The target is the acetolactate synthase small subunit from Oscillospiraceae, possibly only one domain of it.
Target sequence: MELRPVKFDMQGAFLMEQKQTITLVVKNHPGVLLRITGLFTRRGFNIDSLTAFPDEKKEFTTMTITTYGDDATAKQIIRQVNKVQEVVASDLKAGEA
Starting binder, the first template: PSEEEKKKYVVEIENPPEGGKEFFEELVEILEFLIEEYKKSGKSFKEVAEASIKKAEEELGPLPLRSREMTEEEEEEAEEAEEEAEQ

Predicted structure:
């Protein structure tokens, strides 16, 4: 099995970009989805898809974000997401679909 | 299967166009609006999402927003997340 480098950064290091799937449970507060997605776009992650559905009690929304990026940036995003008050659960899965 | 209406629905932004960051933010704002409408409504999320997307498309033209059935994986993740959040 071979890993193929897909990109150099500005410093010339190899970056091993791959599919990242992030699942979040957030409280239903105005603007929370925009704040979450902003963490991705500010870090240079392209969002390939975003799904959302509220729970039956209408207190939380579960969002799933699929993006393409390296592991280090994905872990940094998860750290930032976990600082958002409305985020009550988060999960990061890396790799193939 | 007794009833297929037990299936849950999501709203999805898929393959957002290269229209830029501002267009994606508009799509997310529409998504937030329809969730807020769902909170106020006695209707199903499917009904609210479909109506909200249709209204947005009447004003803005075709959008990469759709309501679709949840996958089995998404249903499992949702059930686990709801149980965890209730503790």
């Amino acid at each position: 099995m071979e890993l193929r480098p897909v990109k150099f950064d500005m410093q010339g290091a190899f970056l091993m970009e791959q599919k990242q799937t992030i699942t979040l449970v957030v409280k239903n507060h105005p603007g929370v989805l925009l704040r979450i997605t902003g963490l991705f776009t500010r870090r240079g992650f392209n969002i390939d898809s975003l799904t959302a559905f509220p729970d039956e009690k209408k207190e939380f929304t579960t969002m799933t974000i699929t993006t393409y990026g390296d592991d280090a940036t994905a872990k940094q995003i998860i750290r930032q997401v976990n600082k958002v008050q409305e985020v009550v659960a988060s999960d990061l899965k890396a790799g193939e679909a | 299967p007794s009833e297929e209406e037990k299936k849950k629905y999501v709203v999805e932004i898929e393959n957002p166009p290269e229209g830029g960051k501002e267009f994606f933010e508009e799509l997310v704002e529409i998504l937030e609006f329809l969730i807020e409408e769902y909170k106020k409504s006695g209707k199903s999320f499917k009904e609210v999402a479909e109506a909200s997307i249709k209204k947005a498309e009447e004003e803005l033209g075709p959008l990469p927003l759709r309501s679709r059935e949840m996958t089995e994986e998404e249903e499992e993740e949702a059930e686990e997340a709801e149980e965890e959040a209730e503790q």
The structures and the effects of every substitution described here are computed, not measured in any experiment.

The first variant carries Val10→Ile and Lys39→Pro. In the template, Val10 sits on the binder's first strand, against the target's Thr51 and Phe53. Lys39, near the end of the first helix, lies against the target's Asn28 and hydrogen-bonds to its backbone. Predicted binding is much weaker, and the template stays as it is. Ile10 keeps both of its neighbors, while Pro39 loses Asn28 and touches the target's Lys58 instead. Nearby, Leu31 gives up Leu33 and Ala52 of the target, and Tyr38 its backbone hydrogen bond to Lys58. Proline fits poorly within a helix, which may account for much of the loss.

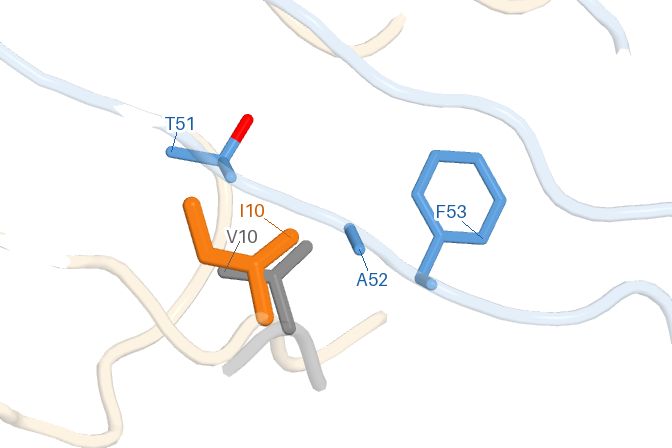
Val10→Ile beside the target's Thr51, Ala52 and Phe53, with the old side chain in gray, the new one in orange and the target's residues in blue. Each close-up shows one of several predicted models, with close polar atoms joined by dashes; the discussion ignores those that don't recur across predictions.

The second variant combines Lys8→Asn, in the loop before the first strand, with Glu12→Trp on that strand. Lys8 only grazes the target's Glu56, and Glu12 rests on the target's Thr51. The pair is strongly disfavored by the calculation, so neither substitution is kept. Yet Asn8 now reaches the target's Phe53, Trp12 still covers Thr51, and Ala78 gains Thr62; the only listed loss is Glu25's contact with the target's Leu34. These contacts do not explain so large a drop, though the bulk of tryptophan may be hard to accommodate on the strand.

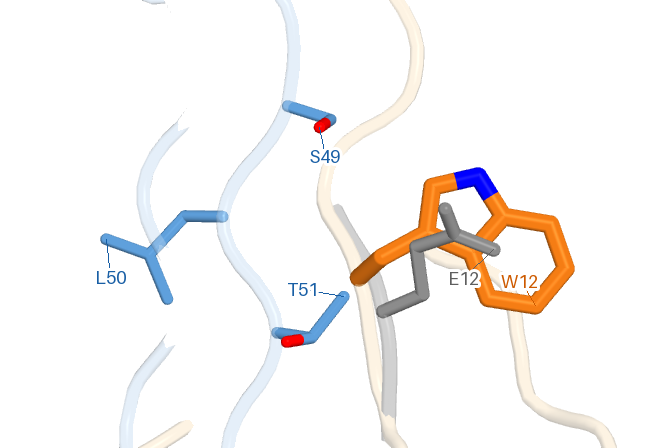
Glu12→Trp beside the target's Ser49, Leu50 and Thr51.

Two positions on the first helix change next: Phe24→Asn and Val28→Trp. Phe24 fills a space between the target's Thr37 and Ile47, and Val28 lies against its Leu33 and Leu34. Predicted to bind far worse than the template, this variant is set aside. The model no longer settles on a clear arrangement, so there are no new contacts to read. Asparagine is a polar stand-in for an aromatic ring and tryptophan is far larger than valine; either could be at fault, and the pair does not say which.

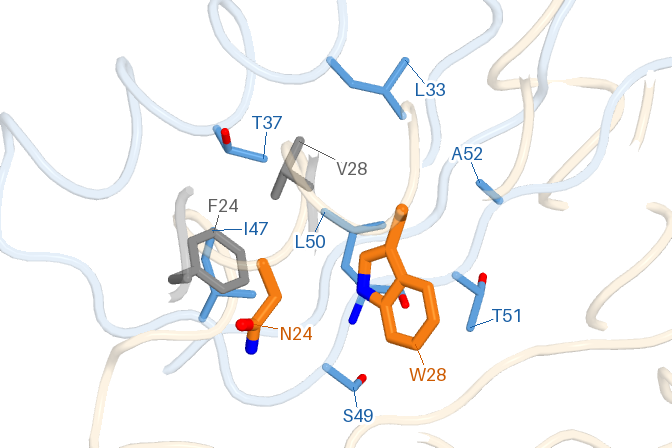
Phe24→Asn and Val28→Trp, laid onto the template's pose, near the target's Leu33, Thr37, Ile47 and Leu50.

Val28 changes again, now as Val28→Asn, together with Ser41→Ala in the loop after the first helix. Val28 has the same two leucine neighbors, and Ser41 hydrogen-bonds through its backbone to the target's Lys58. The combination is predicted to be severely damaging, and the template is unchanged. Once more no reliable pose emerges. Alanine could in principle keep a bond made by the backbone, so suspicion falls more on the polar asparagine facing leucines, though the two are not tested apart.

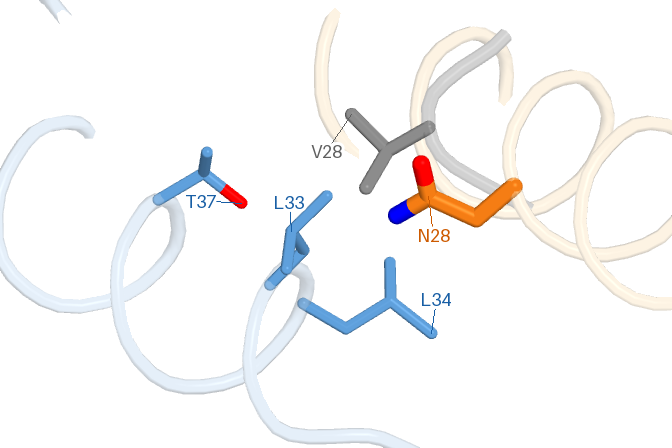
Val28→Asn, laid onto the template's pose, near the target's Leu33, Leu34 and Thr37.

The fifth variant has three substitutions: Glu14→Ala on the strand, and Phe24→Tyr and Tyr38→Trp on the first helix. Glu14 is only marginally in contact with the target's Asp48 and Ser49. Phe24 meets Thr37 and Ile47, while Tyr38 covers the target's Pro54 and Lys58 and hydrogen-bonds to Lys58 through its own backbone. The calculation disfavors the variant heavily, and none of the three is retained. Trp38 preserves all of Tyr38's contacts and Ala14 is as marginal as Glu14, but Tyr24 loses Thr37. That one lost contact seems too little to explain the whole penalty.

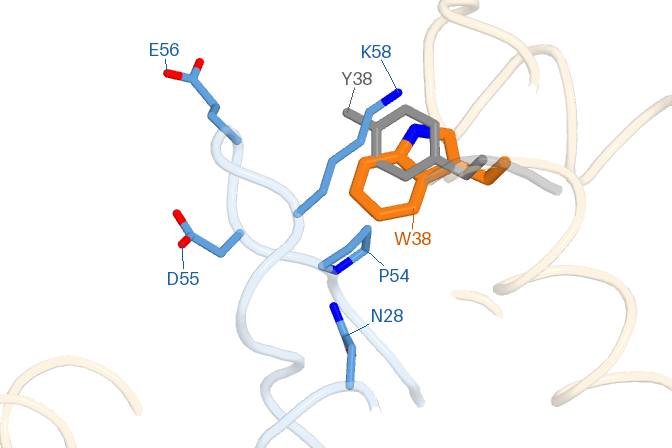
Tyr38→Trp beside the target's Asn28, Pro54, Asp55, Glu56 and Lys58.

Next come Glu32→Asp on the first helix and Glu86→Lys near the end of the third. Glu32 lies against the target's Gly31, Leu33 and Leu34, and its side chain hydrogen-bonds to the backbone of residues 31 to 34. Glu86 has no lasting contact. Predicted binding is stronger, and both substitutions enter the template. Asp32 keeps its bonds to Val32, Leu33 and Leu34 but loses the one to Gly31; Lys86 still touches nothing. Around them, Ile35 gains the target's Leu33 and Thr61, Glu36 gains Pro30, and Leu31 loses Ala52. The shorter acid retains the negative charge, but the contacts do not show which substitution brings the benefit.

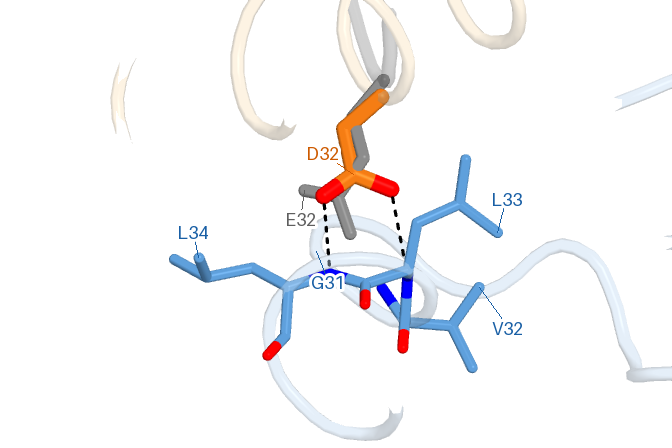
Glu32→Asp beside the target's Gly31, Val32, Leu33 and Leu34.

On this updated template, the seventh variant introduces Glu14→Arg, Asp32→Tyr and Ala85→Ile. Glu14 hardly meets the target's Asp48, Asp32 makes the contacts just described, and Ala85, on the third helix, touches the target's Val88. The trio is predicted to bind worse, so Asp32 and its companions remain. Arg14 and Ile85 keep their predecessors' contacts, whereas Tyr32 loses every hydrogen bond to the target's backbone and rests only on Pro30. Loss of the acid is a plausible reason, if not a proven one.

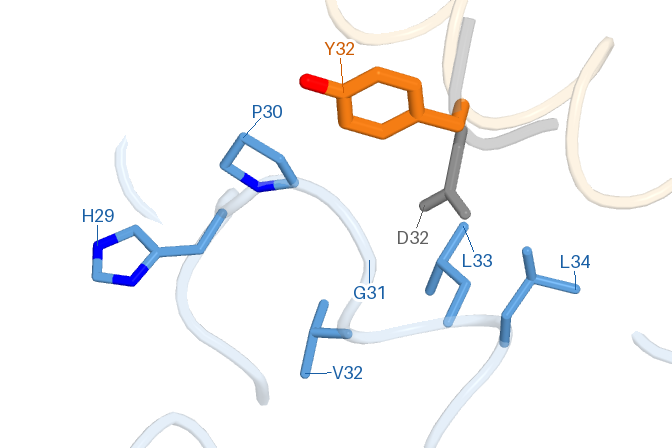
Asp32→Tyr beside the target's His29, Pro30, Gly31, Val32, Leu33 and Leu34.

Glu25→Ile and Glu77→Arg are paired in the following variant. Glu25, on the first helix, lies against the target's Leu34; Glu77, on the third, forms a salt bridge with the target's Lys93. The calculation finds essentially no change, and the template is left alone. Ile25 still covers Leu34, although neighboring Glu29 loses that leucine. Arg77 sits uncomfortably near Lys93, a like charge, but gains contact with the target's Thr21 and Thr23. Those new contacts may offset the lost salt bridge.

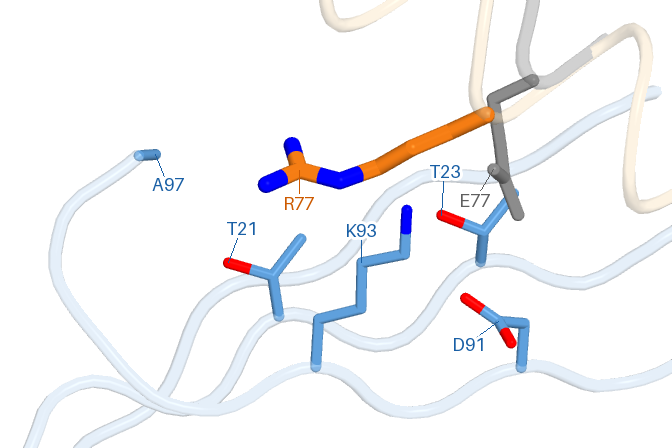
Glu77→Arg beside the target's Thr21, Thr23, Asp91, Lys93 and Ala97.

The ninth variant joins Glu12→Asp, Tyr38→Trp and Glu77→Ile. In the template, Glu12 rests on the target's Thr51, Tyr38 holds Pro54 and Lys58, and Glu77 bridges to Lys93. This combination is predicted to be highly damaging, and it is not carried forward. Without a dependable pose, its contacts cannot be compared. Loss of the salt bridge alone is an unlikely explanation, since the Arg77 variant loses it too at no clear cost.

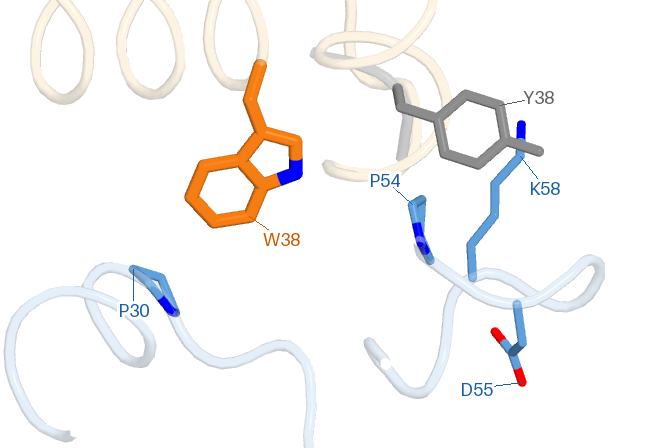
Tyr38→Trp, laid onto the template's pose, near the target's Pro30, Pro54, Asp55 and Lys58.

Val11→Tyr on the strand now appears with Glu29→Phe and Ile35→Ser on the first helix. Val11 pairs backbone to backbone with the target's Ala52, Glu29 touches Leu34, and Ile35 lies against the target's Leu33 and Thr61. Predicted binding is far weaker than the template's, which therefore stands. The binder finds no well-defined place on the target. Serine, small and polar, is a poor replacement for isoleucine beside a leucine, but three simultaneous changes leave the cause open.

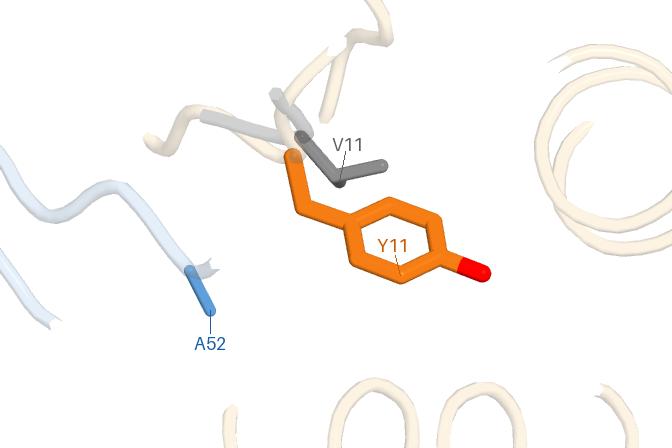
Val11→Tyr beside the target's Ala52.

The next variant contains Leu31→Thr and Glu36→Met, both on the first helix. Leu31 contacts the target's Leu33 and Leu50, and Glu36 touches its Pro30. Together they are predicted to be tolerated, with no meaningful gain, and the template does not change. Thr31 keeps Leu33 but loses Leu50, while Met36 spreads over the target's Asn28, His29 and Pro30. Asp32 shifts its hydrogen bonding to the backbone of Gly31 alone. Methionine's larger nonpolar contact may compensate for the smaller threonine.

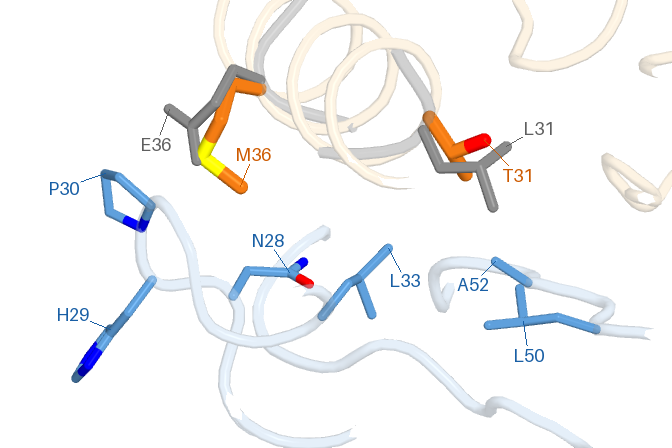
Leu31→Thr and Glu36→Met beside the target's Asn28, His29, Pro30, Leu33, Leu50 and Ala52.

Phe24→Tyr returns, this time with Ala78→Gly on the third helix. Phe24 now meets the target's Thr37, Thr41 and Ile47, and Ala78 touches its Thr62. The variant is disfavored by the calculation, and both original residues stay. Tyr24 retains only Ile47, and Gly78 is reduced to a glancing approach to Phe53 and Thr62. Val11 gains Ala52, but Ile13 and Leu31 both lose Leu50. The added hydroxyl may suit this largely nonpolar pocket less well than a plain ring, though glycine could contribute to the loss.

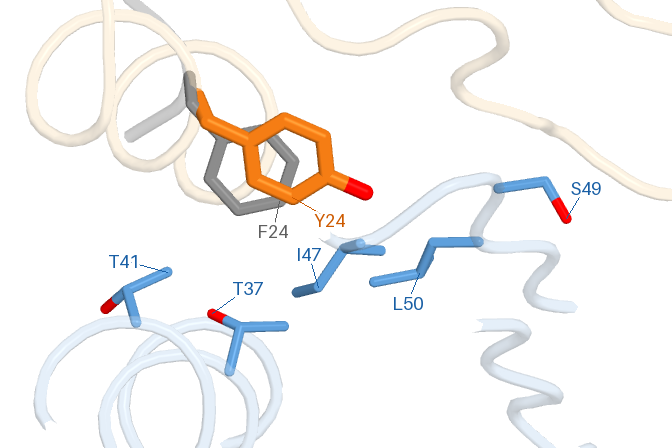
Phe24→Tyr beside the target's Thr37, Thr41, Ile47, Ser49 and Leu50.

Three substitutions follow: Lys7→Leu in the loop before the strand, and Ala81→Met and Glu84→Lys on the third helix. Lys7 makes no stable contact. Ala81 comes only lightly near the target's Val25 and Ala89, as Glu84 does to Ala89. The variant is predicted to bind better, and all three substitutions join the template. Met81 covers the target's Thr23, Leu24, Val25, Ala89, Ser90 and Asp91. Lys84 touches Ala89, hydrogen-bonds to the backbone of Ser90 and forms a salt bridge with Asp91. Leu7 remains free of the target, and Ala85 loses Val88. The improvement plausibly comes from the broad methionine contact and the matched charges, which are not separated here.

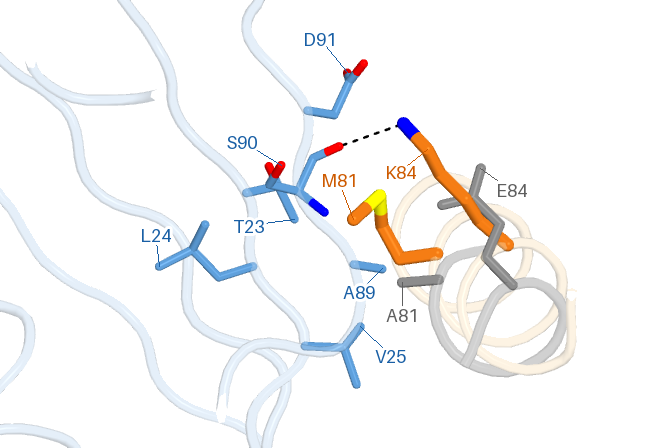
Ala81→Met and Glu84→Lys beside the target's Thr23, Leu24, Val25, Ala89, Ser90 and Asp91.

Against this newer template, Asp32→Glu is combined with Lys39→Leu and, on the third helix, Glu82→Leu. Asp32 hydrogen-bonds to the backbone of the target's Leu33 and Leu34, Lys39 to that of Asn28, and Glu82 just approaches Asp55. Predicted binding is level with the template, which is retained. Glu32 bonds to the backbone of residues 31 to 34, Leu39 touches Asn28 and Lys58, and Leu82 meets Asp55 and Phe60. Ala85 regains Val88, but Val10 loses Thr51, Ile35 loses Leu33 and Glu36 loses Pro30. Gains and losses appear to balance.

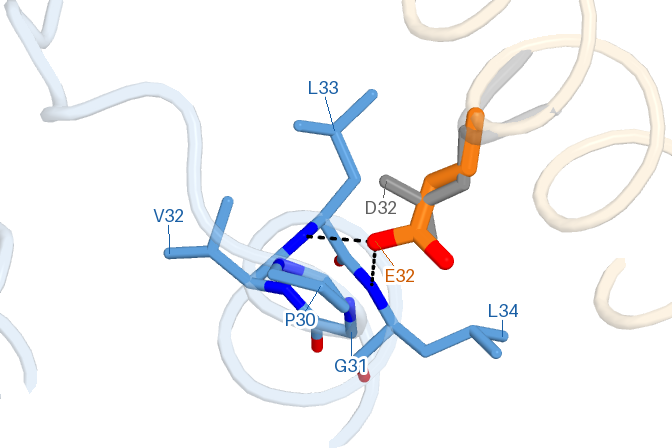
Asp32→Glu beside the target's Pro30, Gly31, Val32, Leu33 and Leu34.

The fifteenth variant brings Asn15→Gln at the end of the strand, Lys21→Pro early in the first helix and Glu77→Ala on the third. Asn15 pairs through its backbone with the target's Asp48, and its side chain hydrogen-bonds to the backbone of Ile47. Lys21 touches Thr41. Glu77 touches Thr23 and bridges to Lys93, but also lies near the like-charged Asp91. The set is predicted to be tolerated, without displacing the template. Gln15 keeps the backbone pairing but not the side-chain bond, while Pro21 and Ala77 lose their contacts. At position 77, removing attraction and repulsion together may leave little net effect.

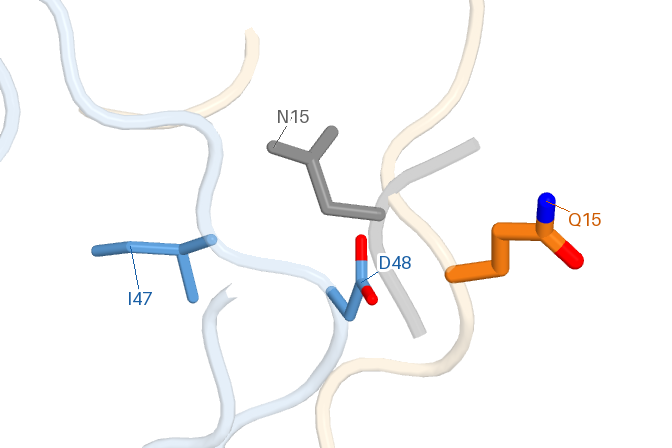
Asn15→Gln beside the target's Ile47 and Asp48.

Asp32→Glu and Lys39→Leu are then made without a change at position 82. The starting contacts are as before: Asp32 with Gly31, Leu33 and Leu34, and Lys39 with Asn28. Again the calculation sees no real difference, and the template keeps Asp32 and Lys39. Glu32 regains hydrogen bonds along the backbone of residues 31 to 34, Leu39 touches Asn28 and Lys58, and Ile35 and Glu36 again lose Leu33 and Pro30. Either acid seems able to serve the exposed backbone here.

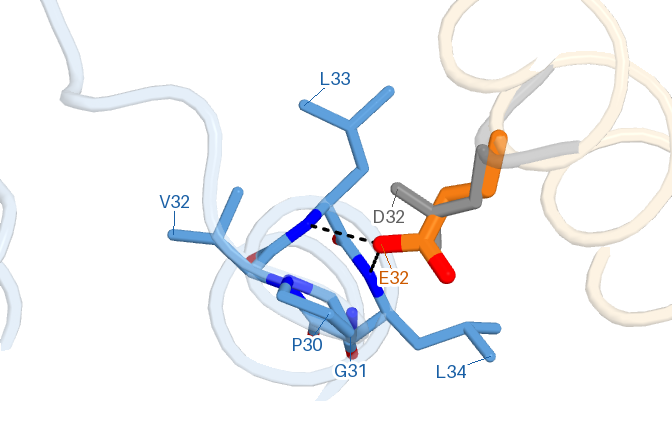
Asp32→Glu, made without a change at position 82, beside the target's Pro30, Gly31, Val32, Leu33 and Leu34.

Lys8→Asp, Val10→Ile and Met81→Asp make up the following variant. Lys8 now lies against the target's Phe53, Val10 against Thr51, and Met81 across the six target residues it reaches from the third helix. Predicted binding falls sharply, and the template is kept. Asp8 loses Phe53, Ile10 holds Thr51 and adds Phe53, and Asp81 only skims Thr23 and Val25. Glu77 also loses Thr23, and Lys84 loses Ala89. A short, charged side chain cannot replace methionine's broad nonpolar cover, which is probably part of the cost.

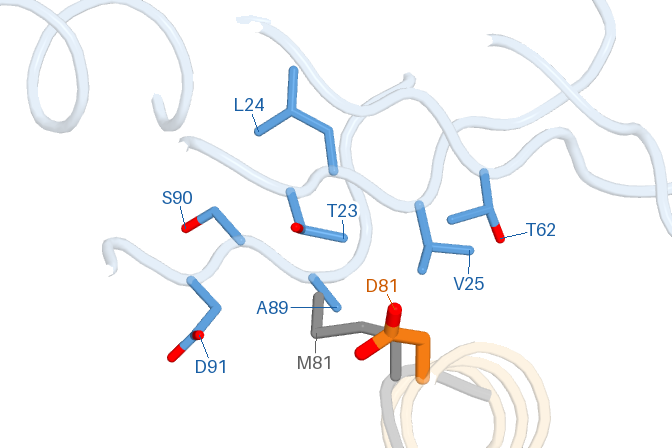
Met81→Asp beside the target's Thr23, Leu24, Val25, Thr62, Ala89, Ser90 and Asp91.

Val11→Tyr recurs, accompanied by Met70→Phe, in the loop before the third helix, and Glu77→Leu. Val11 pairs with the backbone of Ala52, Met70 touches the target's Phe53, and Glu77 has its mixed surroundings of Thr23, Asp91 and Lys93. The variant is predicted to be very damaging, and the template remains in place. Phe70 still covers Phe53, and Leu77 keeps Thr23 without the salt bridge. Tyr11, however, has only slight contact with Leu50, Thr51 and Ala52, and its strand pairing is gone. That lost pairing is the likeliest contributor.

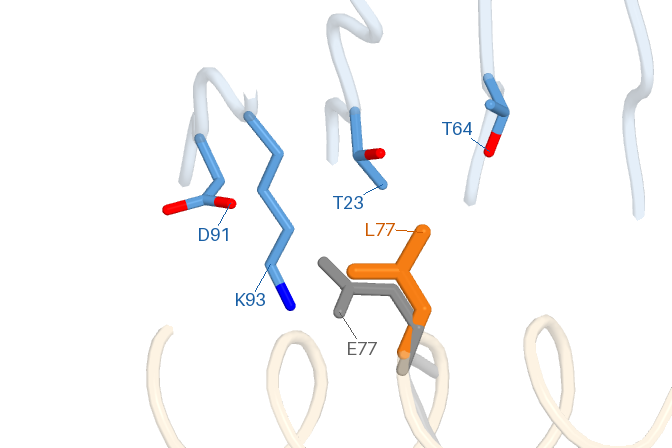
Glu77→Leu beside the target's Thr23, Thr64, Asp91 and Lys93.

Another variant unites Lys21→Leu, Ser41→Tyr and Phe45→Leu, the last on the second helix. Lys21 touches the target's Thr41, Ser41 hydrogen-bonds through its backbone to Lys58, and Phe45 lies against Pro54. The calculation strongly disfavors the trio, and the template is not altered. No trustworthy pose is available. Losing Phe45's aromatic ring beside proline may matter, but the bulkier Tyr41 could equally disturb its loop.

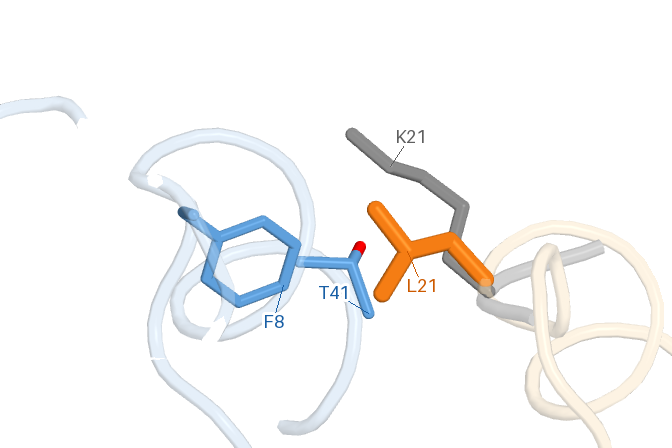
Lys21→Leu beside the target's Phe8 and Thr41.

The overall best design is thus the template carrying Lys7→Leu, Glu32→Asp, Ala81→Met, Glu84→Lys and Glu86→Lys, and it is predicted to bind better than the starting binder.
Final binder sequence: PSEEEKLKYVVEIENPPEGGKEFFEELVEILDFLIEEYKKSGKSFKEVAEASIKKAEEELGPLPLRSREMTEEEEEEAEEMEEKAKQ

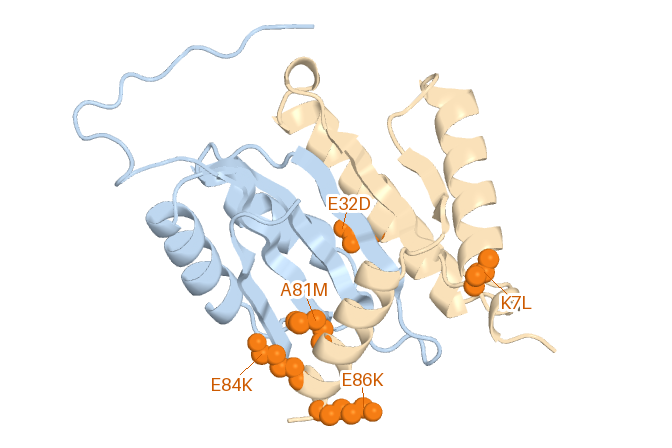
The whole final complex, with the target in pale blue, the binder in pale orange and the side chains that differ from the start shown as orange spheres.

For this target, the predictions favor a binder strand that pairs with the backbone of Asp48, Leu50 and Ala52 through positions 15, 13 and 11. Valine serves at 11; tyrosine there appears only in strongly disfavored variants. Glutamate is the safer choice at 12, since its tryptophan and aspartate variants both fare badly, though always in company.

On the first helix, they favor a nonpolar phenylalanine at 24 and a valine at 28, facing Thr37, Ile47 and the leucines at 33 and 34. Polar replacements, or tryptophan at 28, are best avoided. Position 32 wants an acid that can reach the target's exposed backbone, and aspartate and glutamate look interchangeable. Tyrosine is preferred at 38, while 39 accepts lysine or leucine but probably not proline.

On the third helix, methionine at 81 and lysine at 84 suit the surface from Thr23 to Val25 and from Ala89 to Asp91; a negative charge at 81 is a poor prospect. Position 77 is more forgiving, as arginine and alanine both appear in tolerated variants. Because most substitutions are tested in groups, these preferences remain computed tendencies, not settled rules.